Mutating a nanobody against a phage protein

The target is a phage protein from bacteria: MTTYEPDLSWNIWKEQPKNNAPGIPMPDDEKVKVEITWPDIETFERLIGNDSTFATFITLTKHCATKITGFSLHGEPIETGAELAAVRAGRTSKARELAINIGSYIFKESLLDEEEEKN

The starting nanobody, numbered sequentially along its chain: QVQLQESGGGLVQSGGSLRLSCAASRNRVRFKEMGWYRQAPGNQRELVASISDTGSINYVDSVKGRFTISRDIAENTVYLQMNSLNPEDTAVYYCKGFVAYKKVGVDYWGKGTQVTVSS

Structure prediction before any mutation:
């Protein structure tokens, strides 16, 4: 199980840097954090399927993001990848952006060679 | 987690040469294709050169005969030898690696390296 902090600009910055003004980083206790339960090989192959890239990312988020903290829509917390994937299309770009970002992370990390070289 | 790191950029006089390198050393991702893109201020990012895992090479017309892309598959590294540079080549150069699995494809991008060609 892995805790992932989405690398979206609105999760990195509370106030983004502008012109000559430095930004304000998002405080750690306000960041969106995602707990990922990694699929085994059989499950991963089933989840990838034959869907498009973004559809596959949302599917991975739905099944593998088992806990989300720090994210709400209109005052209501979204606490799992399944809940995130169920958000009505067109409600908010942040929910779709987050679902795709999480799924892209899961996809990329699932294709890594676990036998890493030494420094 | 940065997957791609460019190096070799800098300031060079017109007619000079530079060699760009991009390594994906931390993770053993198998790239189906790697390439170089560039972006000058006010322009869209454009392809410069690409090379596939089977050795297929593409160049944009403006760099043919002047630039040479090559790849070290064992080191998971791509290079761009840039000769006969002119001021129109001034841009930020980005490394890209493309990974595909079934119908899913994802790009990895480097942070970019500045190339400045003085007259």
């Amino acid at each position: 199980m892995t805790t992932y902090e989405p690398d979206l600009s609105w999760n990195i910055w509370k106030e983004q840097p502008k012109n000559n003004a430095p930004g304000i980083p998002m405080p750690d206790d306000e960041k969106v954090k995602v707990e990922i339960t990694w699929p085994d090989i059989e499950t991963f192959e089933r989840l990838i399927g034959n869907d498009s890239t973004f559809a596959t990312f949302i599917t991975l988020t739905k099944h593998c993001a088992t806990k989300i903290t720090g994210f709400s829509l209109h005052g209501e917390p979204i606490e799992t990848g399944a809940e995130l994937a169920a958000v009505r299309a067109g409600r908010t770009s942040k929910a779709r952006e987050l679902a795709i970002n999480i799924g892209s992370y899961i996809f990329k990390e699932s294709l890594l060679d676990e036998e890493e070289e030494k420094n | 987690q940065v997957q791609l790191q460019e190096s070799g950029g800098g300031l060079v006089q017109s007619g000079g040469s530079l060699r760009l390198s991009c390594a994906a050393s931390r993770n053993r991702v198998r790239f189906k294709e790697m390439g170089w893109y560039r972006q000058a201020p006010g322009n869209q990012r454009e392809l410069v050169a690409s090379i596939s895992d089977t050795g297929s090479i593409n160049y944009v017309d403006s760099v043919k005969g002047r630039f040479t892309i090559s790849r070290d598959i064992a080191e998971n590294t791509v290079y761009l030898q840039m000769n006969s540079l002119n001021p129109e080549d001034t841009a930020v150069y980005y490394c890209k690696g493309f990974v595909a699995y079934k119908k899913v494809g994802v790009d990895y991008w480097g942070k970019g390296t500045q190339v400045t060609v003085s007259s």

All structures and outcomes here are computed predictions, and none is a measurement.

What happens if the nanobody takes Arg28Tyr in CDR1 with Tyr101Trp and Lys102Ala in CDR3? Predicted binding is weaker, and no reliable pose emerges. The mutations remove the groups that hydrogen-bond and form a salt bridge with target Glu45, and replace the arginine resting on target Asp113. Any of these could matter.

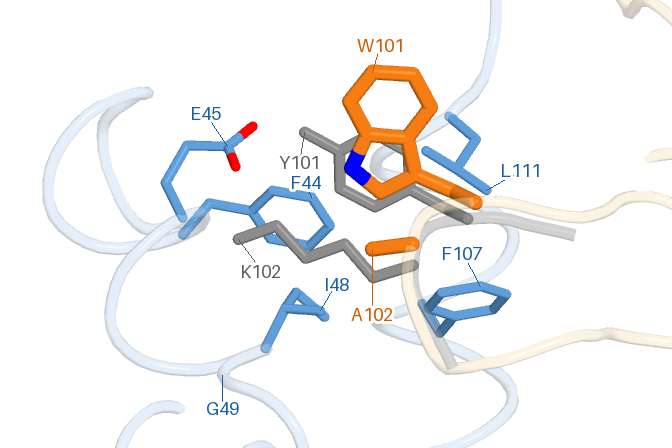
Tyr101Trp and Lys102Ala overlaid near target Glu45 and Ile48, with old side chains gray, new ones orange and target residues blue. Dashes in these pictures mark polar contacts in a single prediction; a bond that most other predictions lack is treated as absent in the text.

How does Val104Leu fare in CDR3? It comes out behind in the prediction. Valine nestles against target Thr53, Thr56, Phe57 and Phe107. Leucine's placement is uncertain, but it may be too long for that space.

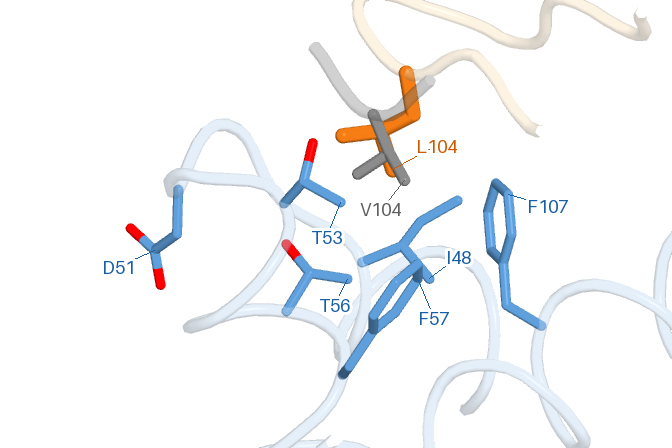
Val104Leu among target Thr53, Thr56, Phe57 and Phe107.

What about Gly105Lys next door? Predicted binding is reduced. The glycine backbone hydrogen-bonds to target Thr53, but with no dependable pose for lysine, the contacts cannot tell us why.

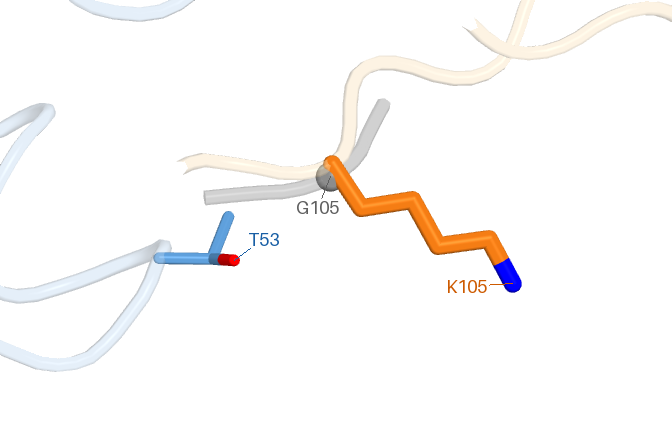
Gly105Lys overlaid beside target Thr53.

What does Arg26Met do in CDR1? The modelled interface deteriorates. Arginine has no steady target contact at this stage and the mutant's pose is unresolved, so the cause is unclear.

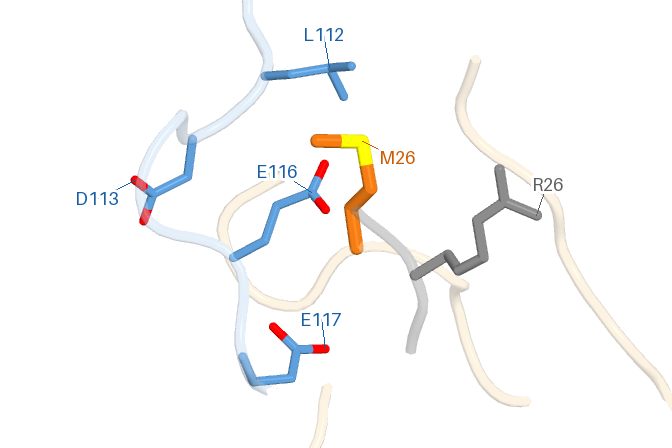
Arg26Met overlaid near target Leu112, Asp113 and Glu116.

Suppose we pair Tyr101Gln with Lys103His? Predicted binding is far weaker, with no settled pose. Tyrosine hydrogen-bonds to target Glu45 and lies against Ile48, Phe107 and Leu111, while the lysine touches target Asn50. Glutamine can hydrogen-bond but probably covers that hydrophobic surface poorly, though either mutation could contribute.

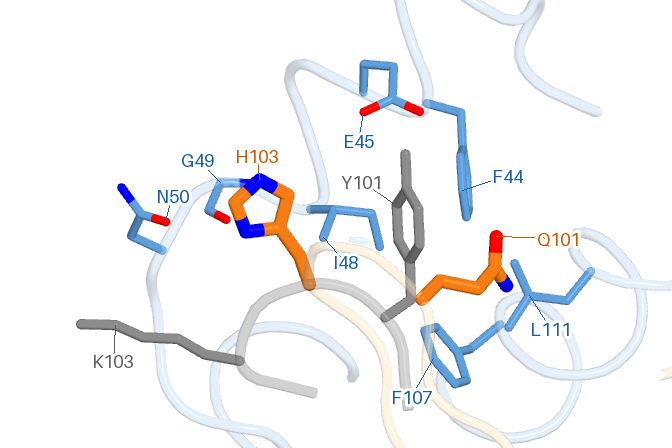
Tyr101Gln and Lys103His overlaid near target Glu45, Asn50 and Phe107.

And Tyr101Gly alone? This design comes out far behind in the prediction and cannot be placed reliably. Glycine removes both ring and hydroxyl and may loosen the loop, suggesting that the tyrosine is an anchor.

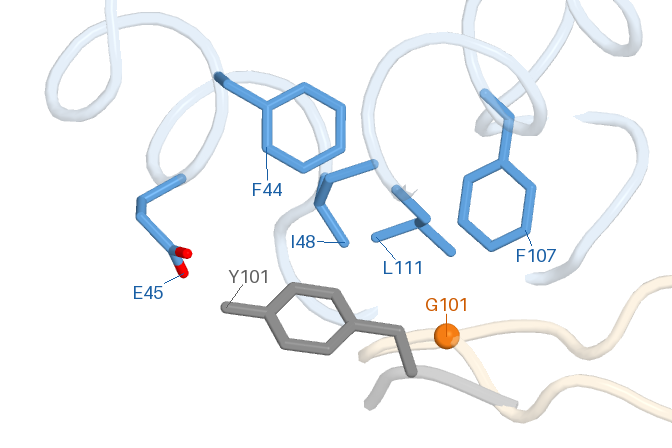
Tyr101Gly overlaid near target Glu45, Ile48 and Phe107.

What follows from Lys102Val with Val106Trp? The design is expected to be a weaker binder, and its pose is uncertain. Losing lysine forfeits the salt bridge to target Glu45, while tryptophan may crowd the place where valine meets target Phe57, Phe107 and Lys108. The two effects cannot be separated.

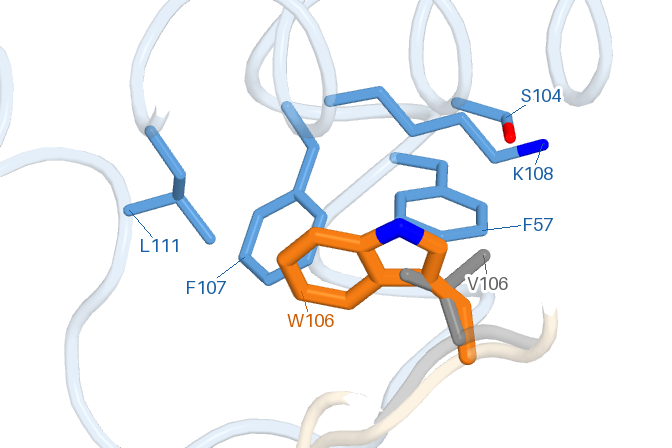
Val106Trp overlaid near target Phe57, Phe107 and Lys108.

Where does Val104Glu leave us? Predicted binding is reduced. No trustworthy pose results, but burying a charge beside target Phe57 and Phe107, where valine sits, is probably costly.

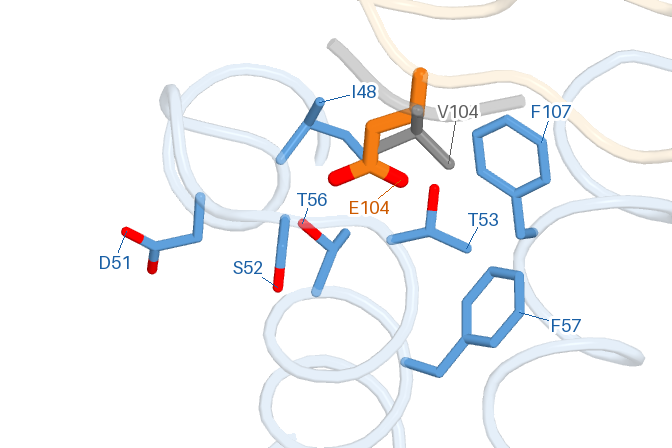
Val104Glu overlaid among target Thr53, Phe57 and Phe107.

How about Ser56Asn in CDR2 with Gly105Glu? The modelled interface improves, and both mutations enter the best design so far. Binder position 56 has no steady contact before or after, position 105 keeps its backbone bond to target Thr53, and binder Tyr101 loses touch with target Leu111, a contact that later returns. None of this explains the gain.

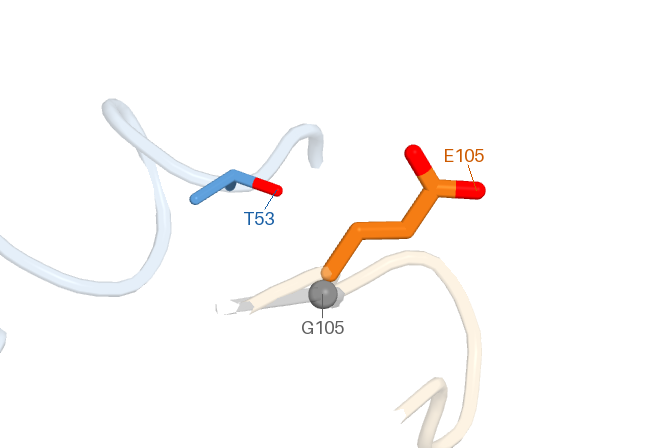
Gly105Glu beside target Thr53.

What if we add Thr54Asp in CDR2, with Ala100Glu and Val106Ala in CDR3? Predicted binding is stronger, and all three carry forward. Binder positions 54 and 100 remain without steady contacts. Alanine still meets target Phe107 and Lys108 but no longer reaches Phe57, while framework Gln3 gains contact with target Leu112. No single mutation can take the credit.

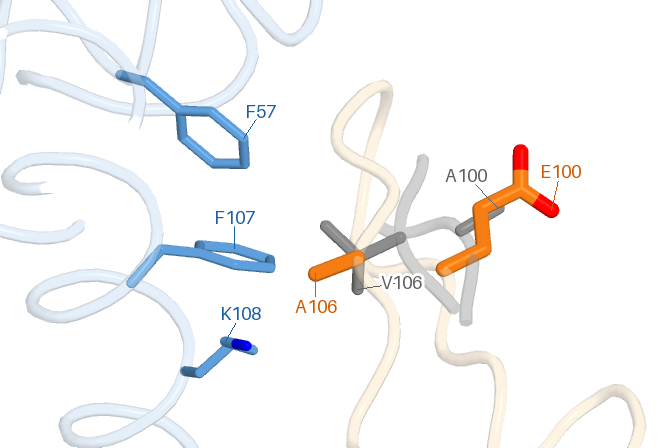
Val106Ala and Ala100Glu with target Phe57, Phe107 and Lys108.

How do Asn27Gln in CDR1, Tyr101Val and Ala106Val compare with the best design so far? They come out behind in the prediction. Binder Gln27 only grazes the target, and Val106 regains target Phe57. Val101 keeps just target Phe107, losing Glu45, Ile48 and Leu111, which is a plausible but unproven cause.

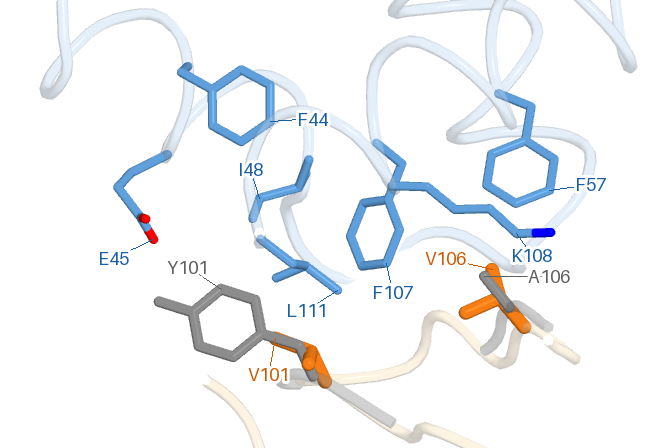
Tyr101Val and Ala106Val near target Glu45, Phe57 and Phe107.

What of Val29Ile in CDR1 with the reversions Glu105Gly and Ala106Val? Predicted binding is weaker. All three positions keep their contacts, so the cause may be indirect. Binder Gln3 loses its hydrogen bond to target Glu109, and both it and binder Arg26 leave target Leu112, which binder Val2 now touches.

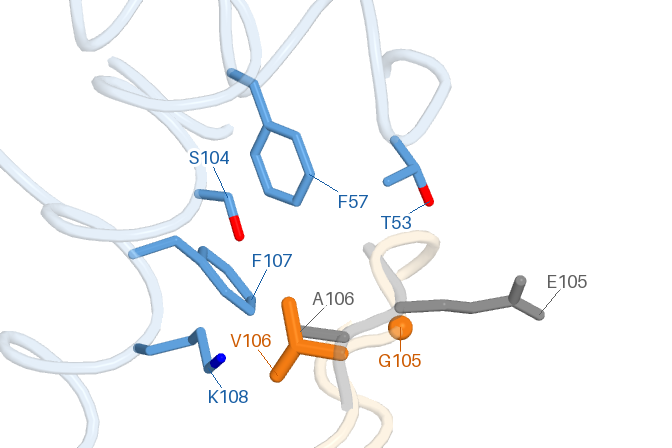
Ala106Val and Glu105Gly near target Thr53, Phe107 and Lys108.

What do Ala106Asp and Tyr108Asp do together? The modelled interface deteriorates sharply, leaving no convincing pose. Alanine lies against target Phe107 and Lys108, while tyrosine bonds to that lysine's backbone and touches target Leu112. Despite the nearby positive charge, this patch seems to prefer nonpolar packing to carboxylates.

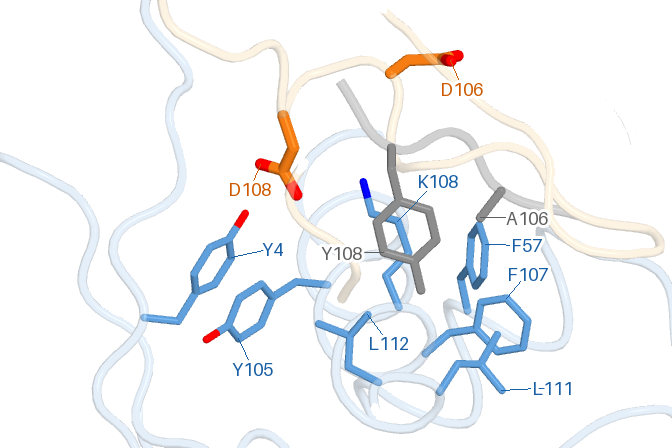
Tyr108Asp and Ala106Asp overlaid near target Phe107, Lys108 and Leu112.

How does Tyr101Arg fare? Predicted binding is essentially unchanged, and tyrosine stays. Arginine forms a salt bridge with target Glu45 and still meets Phe107 and Leu111, though not Ile48, while several contacts shift elsewhere. Its long stem and charged tip apparently stand in for the ring and hydroxyl.

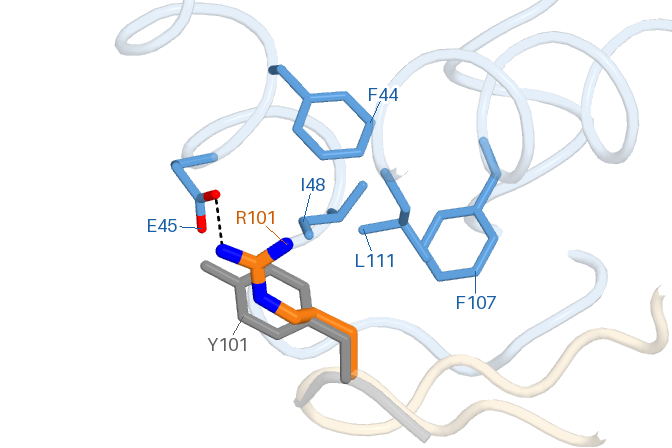
Tyr101Arg near target Glu45, Phe107 and Leu111.

And Arg26Phe with Tyr101Glu? We expect a much weaker binder, whose pose is unresolved. The arginine touching target Leu112 is gone, and glutamate would bring a like charge toward target Glu45. Repulsion is plausible, although this pair does not isolate it.

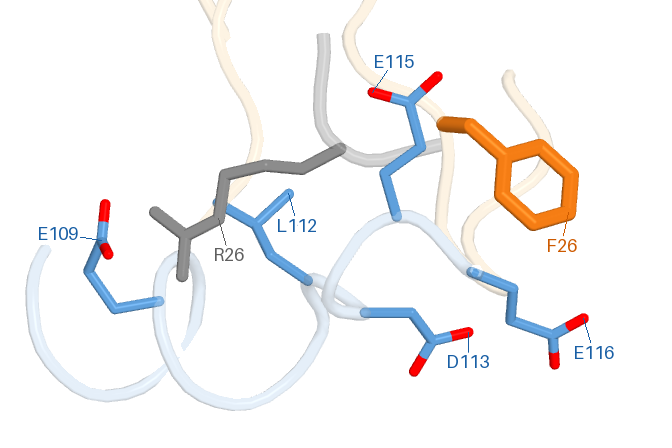
Arg26Phe overlaid near target Leu112, Asp113 and Glu115.

What comes of Asn27Gly, Val29Asn and Tyr101Phe? Predicted binding is reduced. Phenylalanine keeps the hydrophobic contacts but cannot hydrogen-bond to target Glu45. Binder Asn29 gives up target Leu111, binder Arg26 leaves target Leu112, and Gly27 only brushes the target, so several losses may contribute.

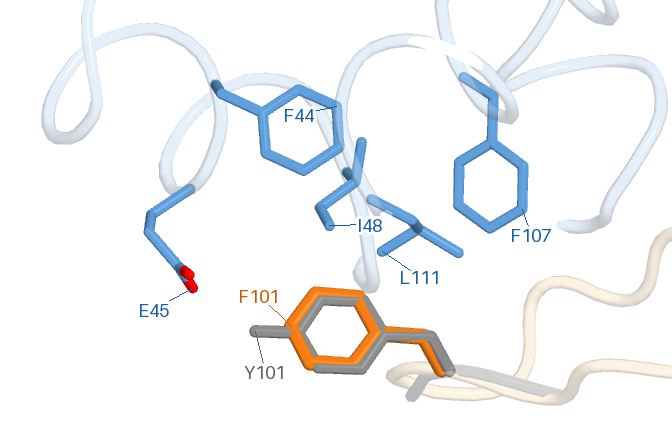
Tyr101Phe near target Glu45, Ile48 and Phe107.

What does Asn27Val do alone? It comes out ahead in the prediction and is kept. Asparagine scarcely reaches target Asp113, whereas valine settles against target Leu112. That hydrophobic contact seems to outweigh a lost backbone bond between binder Lys103 and target Thr53.

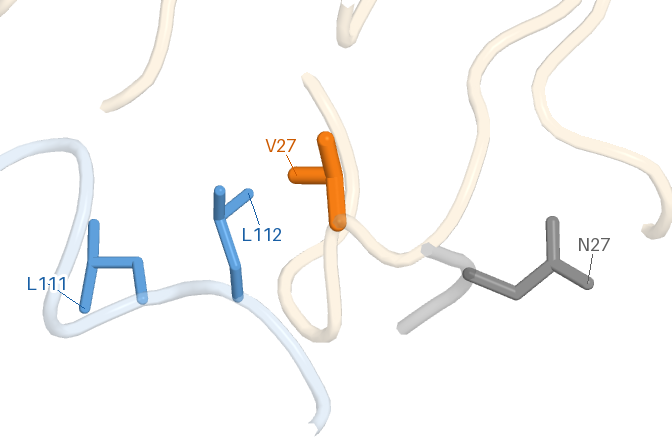
Asn27Val near target Leu111 and Leu112, with the old binder overlaid on the new pose.

Suppose CDR3 takes Tyr101Gly, Asp107Glu and Tyr108Leu? Predicted binding is greatly reduced, and the binder has no reliable placement. Glycine again strips away the side chain that meets target Glu45 and Phe107. The other mutations replace residues hydrogen-bonded to target Lys108, but their share is unknown.

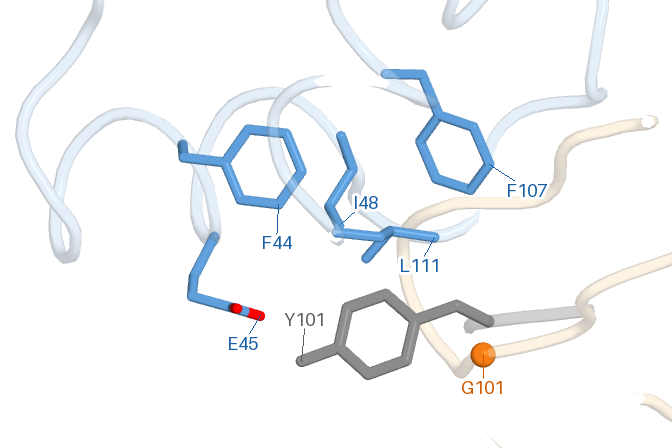
Tyr101Gly overlaid near target Glu45, Phe107 and Leu111.

The best design overall carries Asn27Val, Thr54Asp, Ser56Asn, Ala100Glu, Gly105Glu and Val106Ala. Its predicted binding is far stronger than at the start, with moderate confidence in the modelled interface. Its sequence is: QVQLQESGGGLVQSGGSLRLSCAASRVRVRFKEMGWYRQAPGNQRELVASISDDGNINYVDSVKGRFTISRDIAENTVYLQMNSLNPEDTAVYYCKGFVEYKKVEADYWGKGTQVTVSS

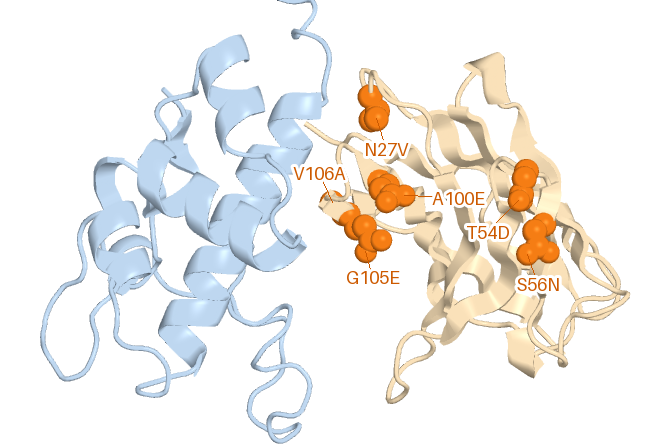
The final complex, with the target pale blue, the binder pale orange and mutated side chains as orange spheres.

So what does this target want? The predictions favor a CDR3 gathered around target Phe107. Binder position 101 needs nonpolar bulk plus a partner for target Glu45, which tyrosine or arginine supplies, and binder Lys102 adds a salt bridge to that glutamate. Valine is preferred at 104. The favored design also sets a small Ala106 and an aromatic Tyr108 against target Lys108, while the backbones of binder Glu105 and Asp107 bond to target Thr53 and Lys108, respectively.

In CDR1, the predictions favor hydrophobic Val27 against target Leu112, accompanied by binder Val29 on target Leu111. Binder Arg26 and Arg28 complement target Glu115 and Asp113, and framework Gln3 bonds to target Glu109. The predictions argue against stripping binder position 101, lengthening or charging 104, and placing lysine at 105 or methionine at 26. Less certainly, because those mutations come in groups, they discourage acids at 101, 106 and 108 and bulk at 106.